User: The target is CRISPR-associated endoribonuclease Cas2 from Peptostreptococcaceae: MFVWVIYDIKLNKTRNRVIKQCKKYGLYRVQKSVFFGDIDLKALGSLKVLIRYIIDFKEDSVYVFPMTKKHLDEARFIGLSFDKSLVTGQTESIFF

The starting antibody Fv, with heavy (HC) and light (LC) chains each numbered sequentially, is: VH: EVQLQQSGAELVRPGALVKLSCKASGFTITDDFIHWVKQRPEQGLELIGWIDVGDGYLIYDPKFQDKASITADTSSNTAYLQLSSLTSEDTAVYYCARSINPKSEYWGQGTTLTVSS VL: DIKMTQSPSSMSASLGESVTITCKASRDISDFLSWYQQKPWKSPKTLIYYADELADGVPSRFSGSGSGQDYSLTISSLESDDTATYYCLQSDDVLFTFGSGTKLELK

Backbone model:
Amino acid sequence: MFVWVIYDIKLNKTRNRVIKQCKKYGLYRVQKSVFFGDIDLKALGSLKVLIRYIIDFKEDSVYVFPMTKKHLDEARFIGLSFDKSLVTGQTESIFF
Amino acid sequence: EVQLQQSGAELVRPGALVKLSCKASGFTITDDFIHWVKQRPEQGLELIGWIDVGDGYLIYDPKFQDKASITADTSSNTAYLQLSSLTSEDTAVYYCARSINPKSEYWGQGTTLTVSS
Amino acid sequence: DIKMTQSPSSMSASLGESVTITCKASRDISDFLSWYQQKPWKSPKTLIYYADELADGVPSRFSGSGSGQDYSLTISSLESDDTATYYCLQSDDVLFTFGSGTKLELK
């Protein structure tokens, strides 16, 4: 399944820990505070647990948005962004 | 004040089934996750598994996948560890722990399980 | 499954000395490592998290270091209250794994 992970994390150390986990689970950093990629349901569950373990619930926020292939094909990326042509509707991952 | 009160010591026969409890107070278990840890006499700590009570997400260490069943009852604010087909290898202290993050980790007092013929 | 190799398994030291306990992970765990102290008949207590950050209320004579696969706990100016078993824990994977423990006794 495709997911967006979007965060606002106060402390640099906490943010770097979330970044490390997102990368380990095969998500790509598509903007400064945005990860995107293809992940299976069990791996997403594990990633959510680890993010909850890392962040400060009073100061930090992390949003996890599922996205279908149809919605990804309809999505528009304006300006400097990752290459949408890698997302043909046949790929399970749009990132490198 | 956050507390995890575990059930009392158990003495059981081999082949039996036991259900250990971990009652939370000072927080609602649906807001956190509970993990269970085994410690055999004079030995180290082993993770049994996790429950995220809010999502119903369960993770077991493969060594305990056929031994342990982790559940929770939100109405009583209590997590449970069920152990089946007991052997002497299951004689241990069992801890429950609540963890939001490393700063706010809290451990129950432990439950001693003795499996003897 | 991440294996944590902790050494030594036991040690003796004198009051006021410094000791170092090591943990090696079977793969890079990116500083997701904690150190626990467990006294006899007590639940474990967190000393260090994220390799080198002291938990609240832990004396500064406890320090952690390392990166990648190799981590250390150093206890300086040993006190009699430091008699305990020490465990490392990795939290890089959701299936947390502990080191086998180091039993510290003071002479």

Reply: All structures and binding effects here are predictions from modelled interfaces, not measurements.

User: HC Ile100 grazes the target's Tyr53. Does isoleucine 100 to leucine improve or worsen binding?

Reply: Neither; it is predicted to be neutral, so the starting design remains the parent. Leucine grazes Tyr53 too, which may explain the tie.

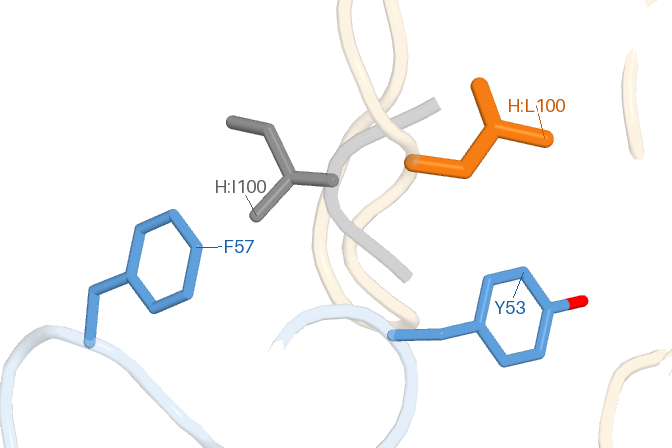
HC isoleucine 100 to leucine, with the old side chain gray, the new one orange, and target Tyr53 and Phe57 blue. Here and below, any dashes link polar atoms that lie close in one sampled model; the description keeps to bonds found in a majority of the models.

User: LC Phe96 rests against target Tyr53. Does phenylalanine 96 to valine strengthen or weaken the complex?

Reply: It weakens the modelled complex. The mutant cannot be placed reliably, so its contacts are unknown, but valine may be too short to reach the tyrosine ring.

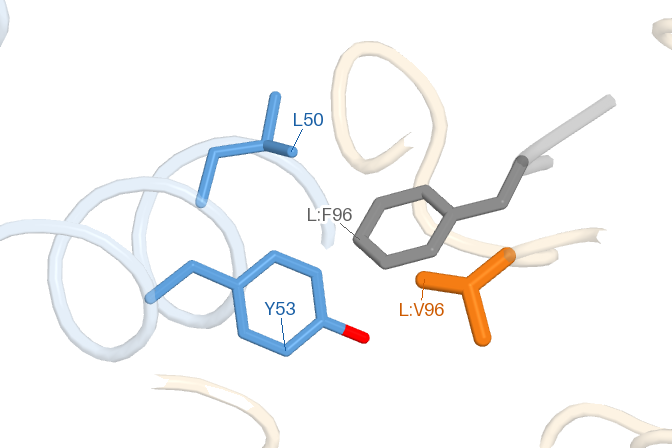
LC phenylalanine 96 to valine, with target Leu50 and Tyr53.

User: LC Glu53 forms a salt bridge with target Arg17. What happens to affinity with glutamate 53 to arginine?

Reply: Predicted affinity falls sharply. No dependable structure emerges, but reversing the charge probably turns attraction to Arg17 into repulsion.

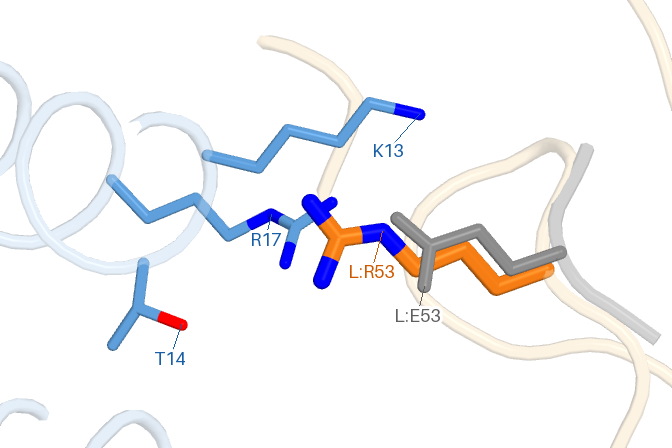
LC glutamate 53 to arginine, overlaid on the parent's pose, with target Lys13, Thr14 and Arg17.

User: LC Asp92 hydrogen-bonds through its backbone to target Gln21 and Lys24, while its side chain bonds to Gln21 and pairs with Lys24's charge. What would you anticipate from aspartate 92 to tyrosine?

Reply: A predicted improvement, making this mutant the parent. Tyrosine keeps the backbone bonds and lies against Lys24. HC Ser99 meets target Tyr53, and LC Arg27 no longer sits near Lys24. Added packing and reduced repulsion plausibly outweigh the lost salt bridge.

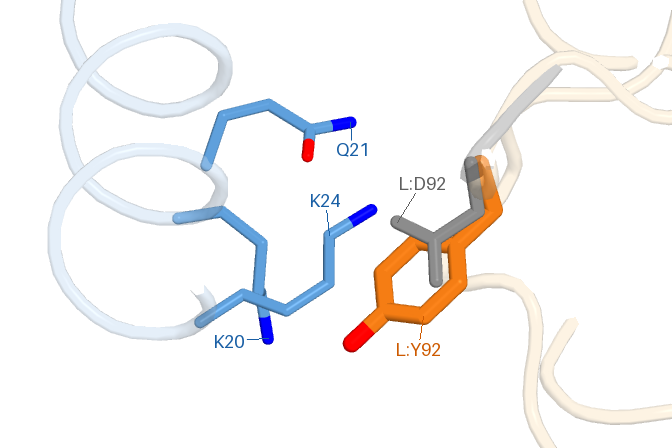
LC aspartate 92 to tyrosine, with target Lys20, Gln21 and Lys24.

User: HC Tyr57 touches target Gly45 and hydrogen-bonds to the backbone of target Lys42. Does tyrosine 57 to aspartate improve or worsen binding?

Reply: It worsens predicted binding. Aspartate forms a salt bridge with target Lys48, but the antibody shifts, and HC Ser99 and Pro102 lose their packing against target Tyr53. The new contacts apparently cannot replace the ring.

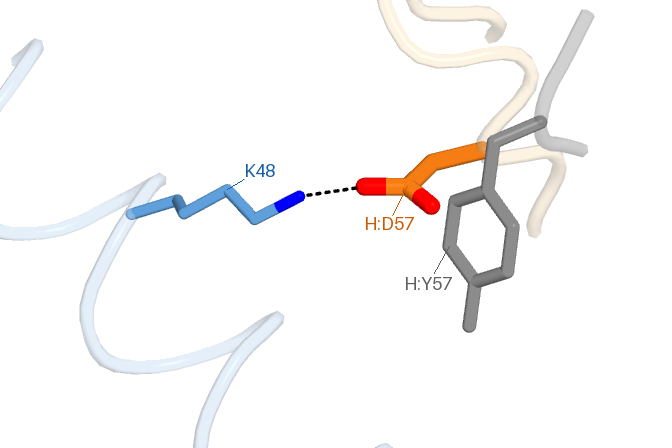
HC tyrosine 57 to aspartate, with target Lys48 and the parent overlaid on the new pose.

User: LC Ser91 sits against target Tyr53. Does serine 91 to glycine strengthen or weaken the complex?

Reply: It is predicted to weaken it. Glycine only brushes target Leu50, and Tyr53 loses contact with both this position and HC Ser99. Removing the side chain may leave a gap or loosen the loop.

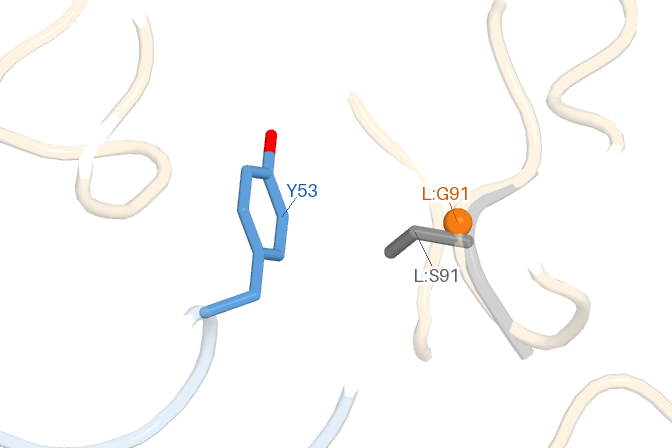
LC serine 91 to glycine, with target Tyr53.

User: LC Ser30 contacts target Lys20. What does serine 30 to asparagine do to affinity?

Reply: Computed affinity falls. Asparagine still meets Lys20, while HC Ile100 replaces HC Pro102 against target Tyr53. These contacts do not clearly explain the loss.

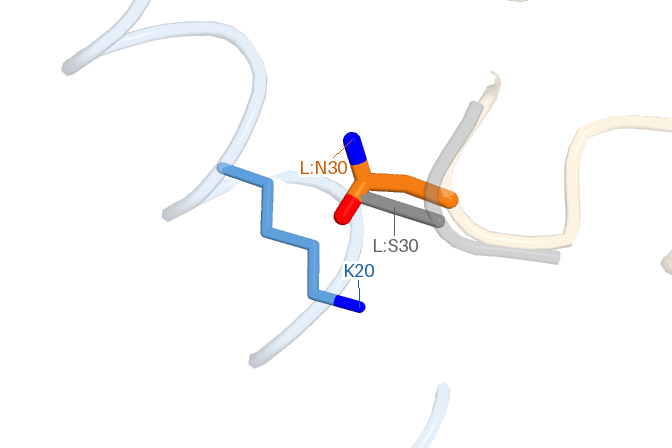
LC serine 30 to asparagine, with target Lys20.

User: LC Val94 nestles against target Ser46 and Leu50. What would you expect from valine 94 to leucine?

Reply: A large predicted decline. Leucine touches target Ser46 and Val49, and the antibody moves, rearranging the third HC loop around target Tyr53. The longer side chain probably does not fit against this helix in the original pose.

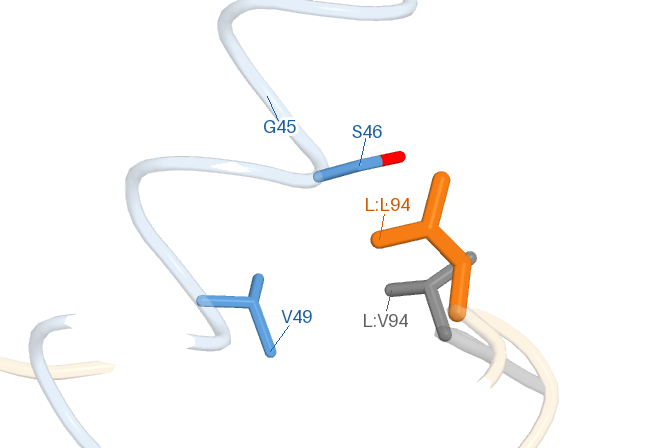
LC valine 94 to leucine, with target Gly45, Ser46 and Val49 and the parent overlaid on the new pose.

User: The backbone of HC Asp31 hydrogen-bonds to target Arg52. Is binding better or worse with aspartate 31 to tyrosine?

Reply: Better, by prediction, and this mutant becomes the parent. Tyrosine only skims target Arg52 and Phe57, while the salt bridge from HC Asp55 to target Lys48 and some packing on target Tyr53 disappear. The contacts leave the gain unexplained.

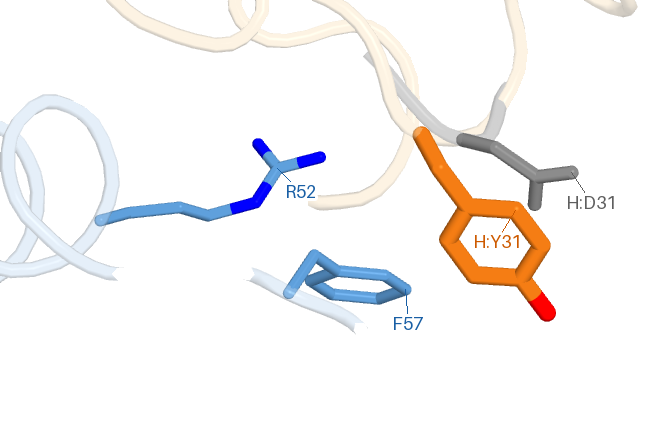
HC aspartate 31 to tyrosine, with target Arg52 and Phe57 and the previous parent overlaid on the new pose.

User: LC Phe32 lies among target Arg17, Lys20, Gln21 and Ile54. Does phenylalanine 32 to tryptophan strengthen or weaken the complex?

Reply: It greatly weakens the modelled complex, despite new salt bridges nearby. Tryptophan loses the Lys20 contact, suggesting that its larger ring fits this site poorly.

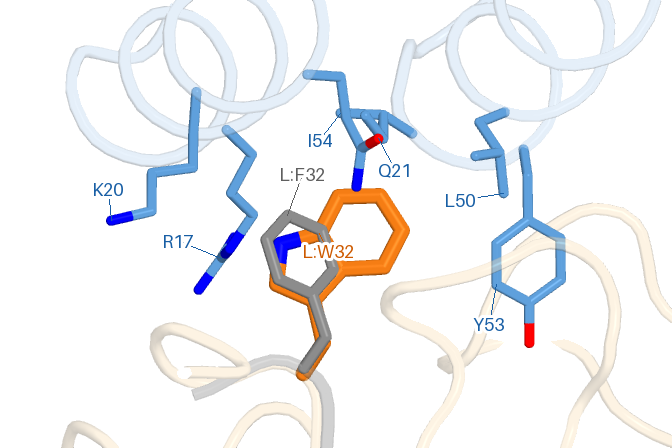
LC phenylalanine 32 to tryptophan, with target Arg17, Lys20, Gln21, Leu50, Tyr53 and Ile54.

User: At that same LC site, what happens to affinity with phenylalanine 32 to leucine?

Reply: Predicted affinity again falls steeply. Leucine retains only target Arg17 and Ile54, and LC Glu53 loses its salt bridges to target Lys13 and Arg17. With larger and smaller replacements both faring badly, phenylalanine's particular shape seems to matter.

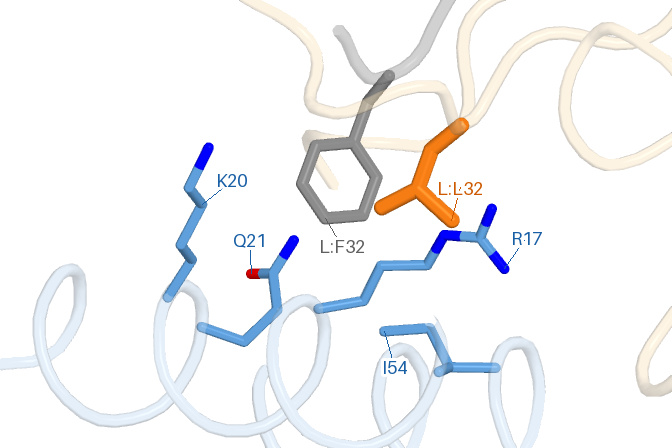
LC phenylalanine 32 to leucine, with target Arg17, Lys20, Gln21 and Ile54.

User: In the current parent, LC Ser91 only brushes target Gln21, Leu50 and Tyr53. What would you anticipate from serine 91 to glycine now?

Reply: A predicted decline, as before. Glycine loses touch with Tyr53, and LC Glu53 loses its bridge to target Lys13. Serine may help shape the loop even when its contacts are faint.

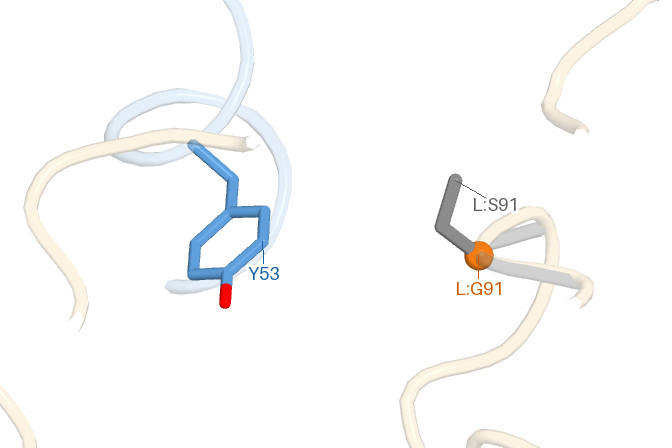
LC serine 91 to glycine in the current parent, with target Tyr53.

User: HC Ser99 now just reaches target Tyr53. Does serine 99 to phenylalanine improve or worsen binding?

Reply: Neither; the prediction is neutral, and the parent stays. Both the new ring and LC Ser91 press against Tyr53, so extra packing there seems to add little.

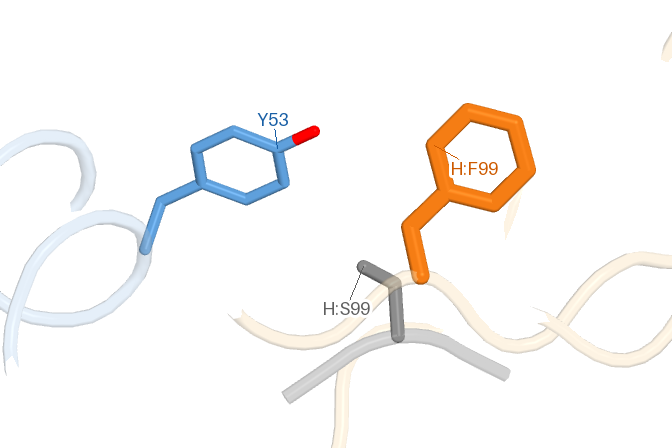
HC serine 99 to phenylalanine, with target Tyr53.

User: HC Pro102 leans on target Tyr53. Does proline 102 to glycine strengthen or weaken the complex?

Reply: It does neither in the model, so proline stays. Glycine forms a hydrogen bond with Tyr53, backbone to backbone, which may offset the lost packing and rigidity.

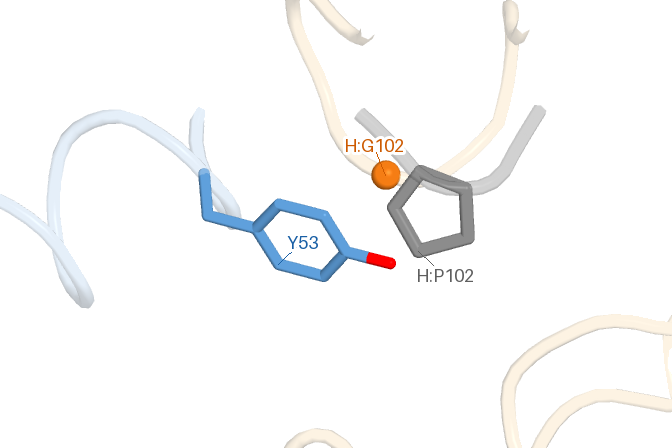
HC proline 102 to glycine, with target Tyr53.

User: HC Asp32 has no consistent contact with Cas2. What happens to affinity with aspartate 32 to serine?

Reply: Predicted affinity rises, and this mutant becomes the parent. Serine makes no lasting contact either, but HC Tyr57 gains a hydrogen bond to target Ser46, while LC Glu53 loses its bridge to target Lys13. The benefit is presumably indirect, perhaps through loop shape or removal of a charge.

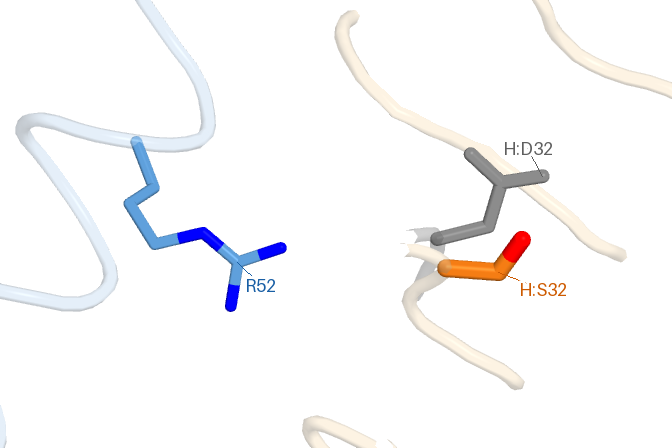
HC aspartate 32 to serine, with target Arg52.

User: LC Tyr50 lies against target Arg17. What would you expect from tyrosine 50 to asparagine?

Reply: A large decline in predicted binding. Asparagine still touches Arg17, and contacts appear elsewhere, but a small amide probably cannot replace an aromatic face beside arginine's flat, charged group.

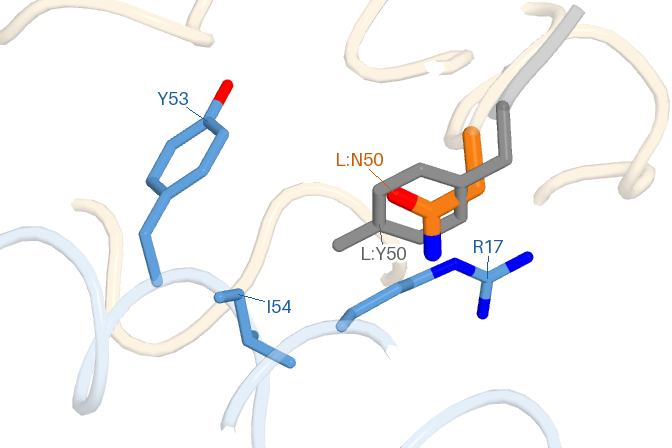
LC tyrosine 50 to asparagine, with target Arg17, Tyr53 and Ile54.

User: In this parent, HC Tyr31 hydrogen-bonds through its backbone to target Arg52. Does tyrosine 31 to asparagine help or hurt binding?

Reply: Neither, by prediction, so tyrosine stays. Asparagine only grazes Arg52. The tie suggests that the earlier gain here owes more to removing aspartate than to adding a ring.

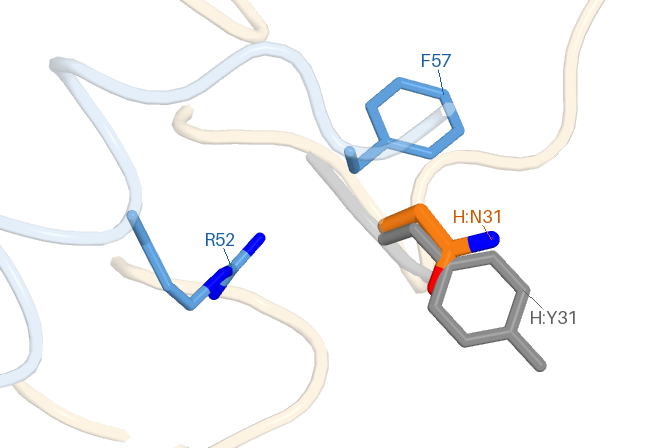
HC tyrosine 31 to asparagine, with target Arg52 and Phe57.

User: HC Gly54 makes no persistent contact with Cas2. Does glycine 54 to glutamate strengthen or weaken the complex?

Reply: It is predicted to do neither, and glycine stays. Glutamate forms a salt bridge with target Arg52, but the cost of shedding water and fixing a flexible side chain may cancel the benefit.

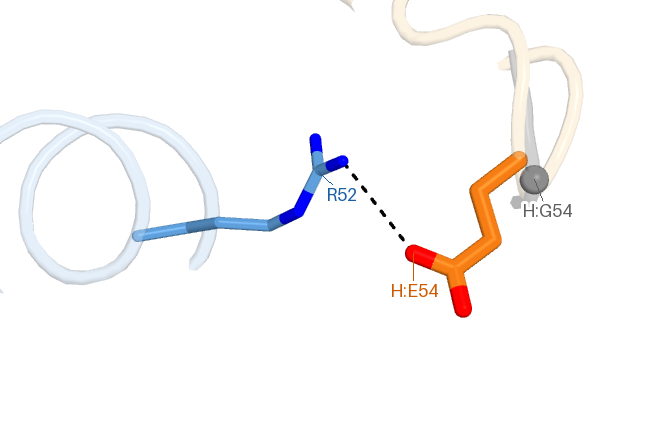
HC glycine 54 to glutamate, with target Arg52.

User: Which design comes out best, and what does this target want from a binder?

Reply: The best combines LC aspartate 92 to tyrosine, HC aspartate 31 to tyrosine and HC aspartate 32 to serine. Its interface is confidently modelled, and it is predicted to bind far better than the start: VH: EVQLQQSGAELVRPGALVKLSCKASGFTITYSFIHWVKQRPEQGLELIGWIDVGDGYLIYDPKFQDKASITADTSSNTAYLQLSSLTSEDTAVYYCARSINPKSEYWGQGTTLTVSS VL: DIKMTQSPSSMSASLGESVTITCKASRDISDFLSWYQQKPWKSPKTLIYYADELADGVPSRFSGSGSGQDYSLTISSLESDDTATYYCLQSYDVLFTFGSGTKLELK

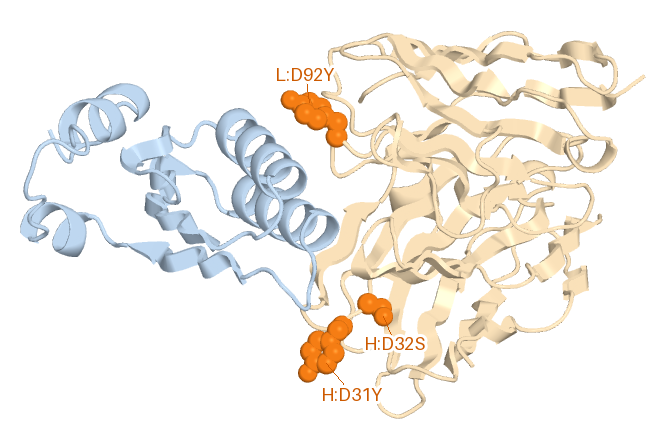
The whole final complex, with Cas2 pale blue, the antibody pale orange and the mutated side chains as orange spheres.

The predictions favor closely fitted LC side chains against the target's helices. Around target Arg17, they favor phenylalanine at LC 32, an aromatic ring at LC 50 and a negative charge at LC 53. LC Tyr92 suits target Lys24, compact LC Val94 suits target Ser46 and Leu50, and LC Phe96 suits target Tyr53. Serine is preferred over the alternatives tried at LC 30 and 91.

HC Phe33, never mutated, covers target Val49, Arg52 and Tyr53, while HC Tyr57 supplies a favored ring over target Gly45, Ser46 and Val49. Uncharged residues fare better than aspartate at HC 31 and 32, and the mutations at HC 99, 100 and 102 change little.

The predictions argue against a positive charge at LC 53, resizing LC Phe32, lengthening LC Val94, or removing the rings at LC 50, LC 96 and HC 57. An added salt bridge alone is no sign of better predicted binding.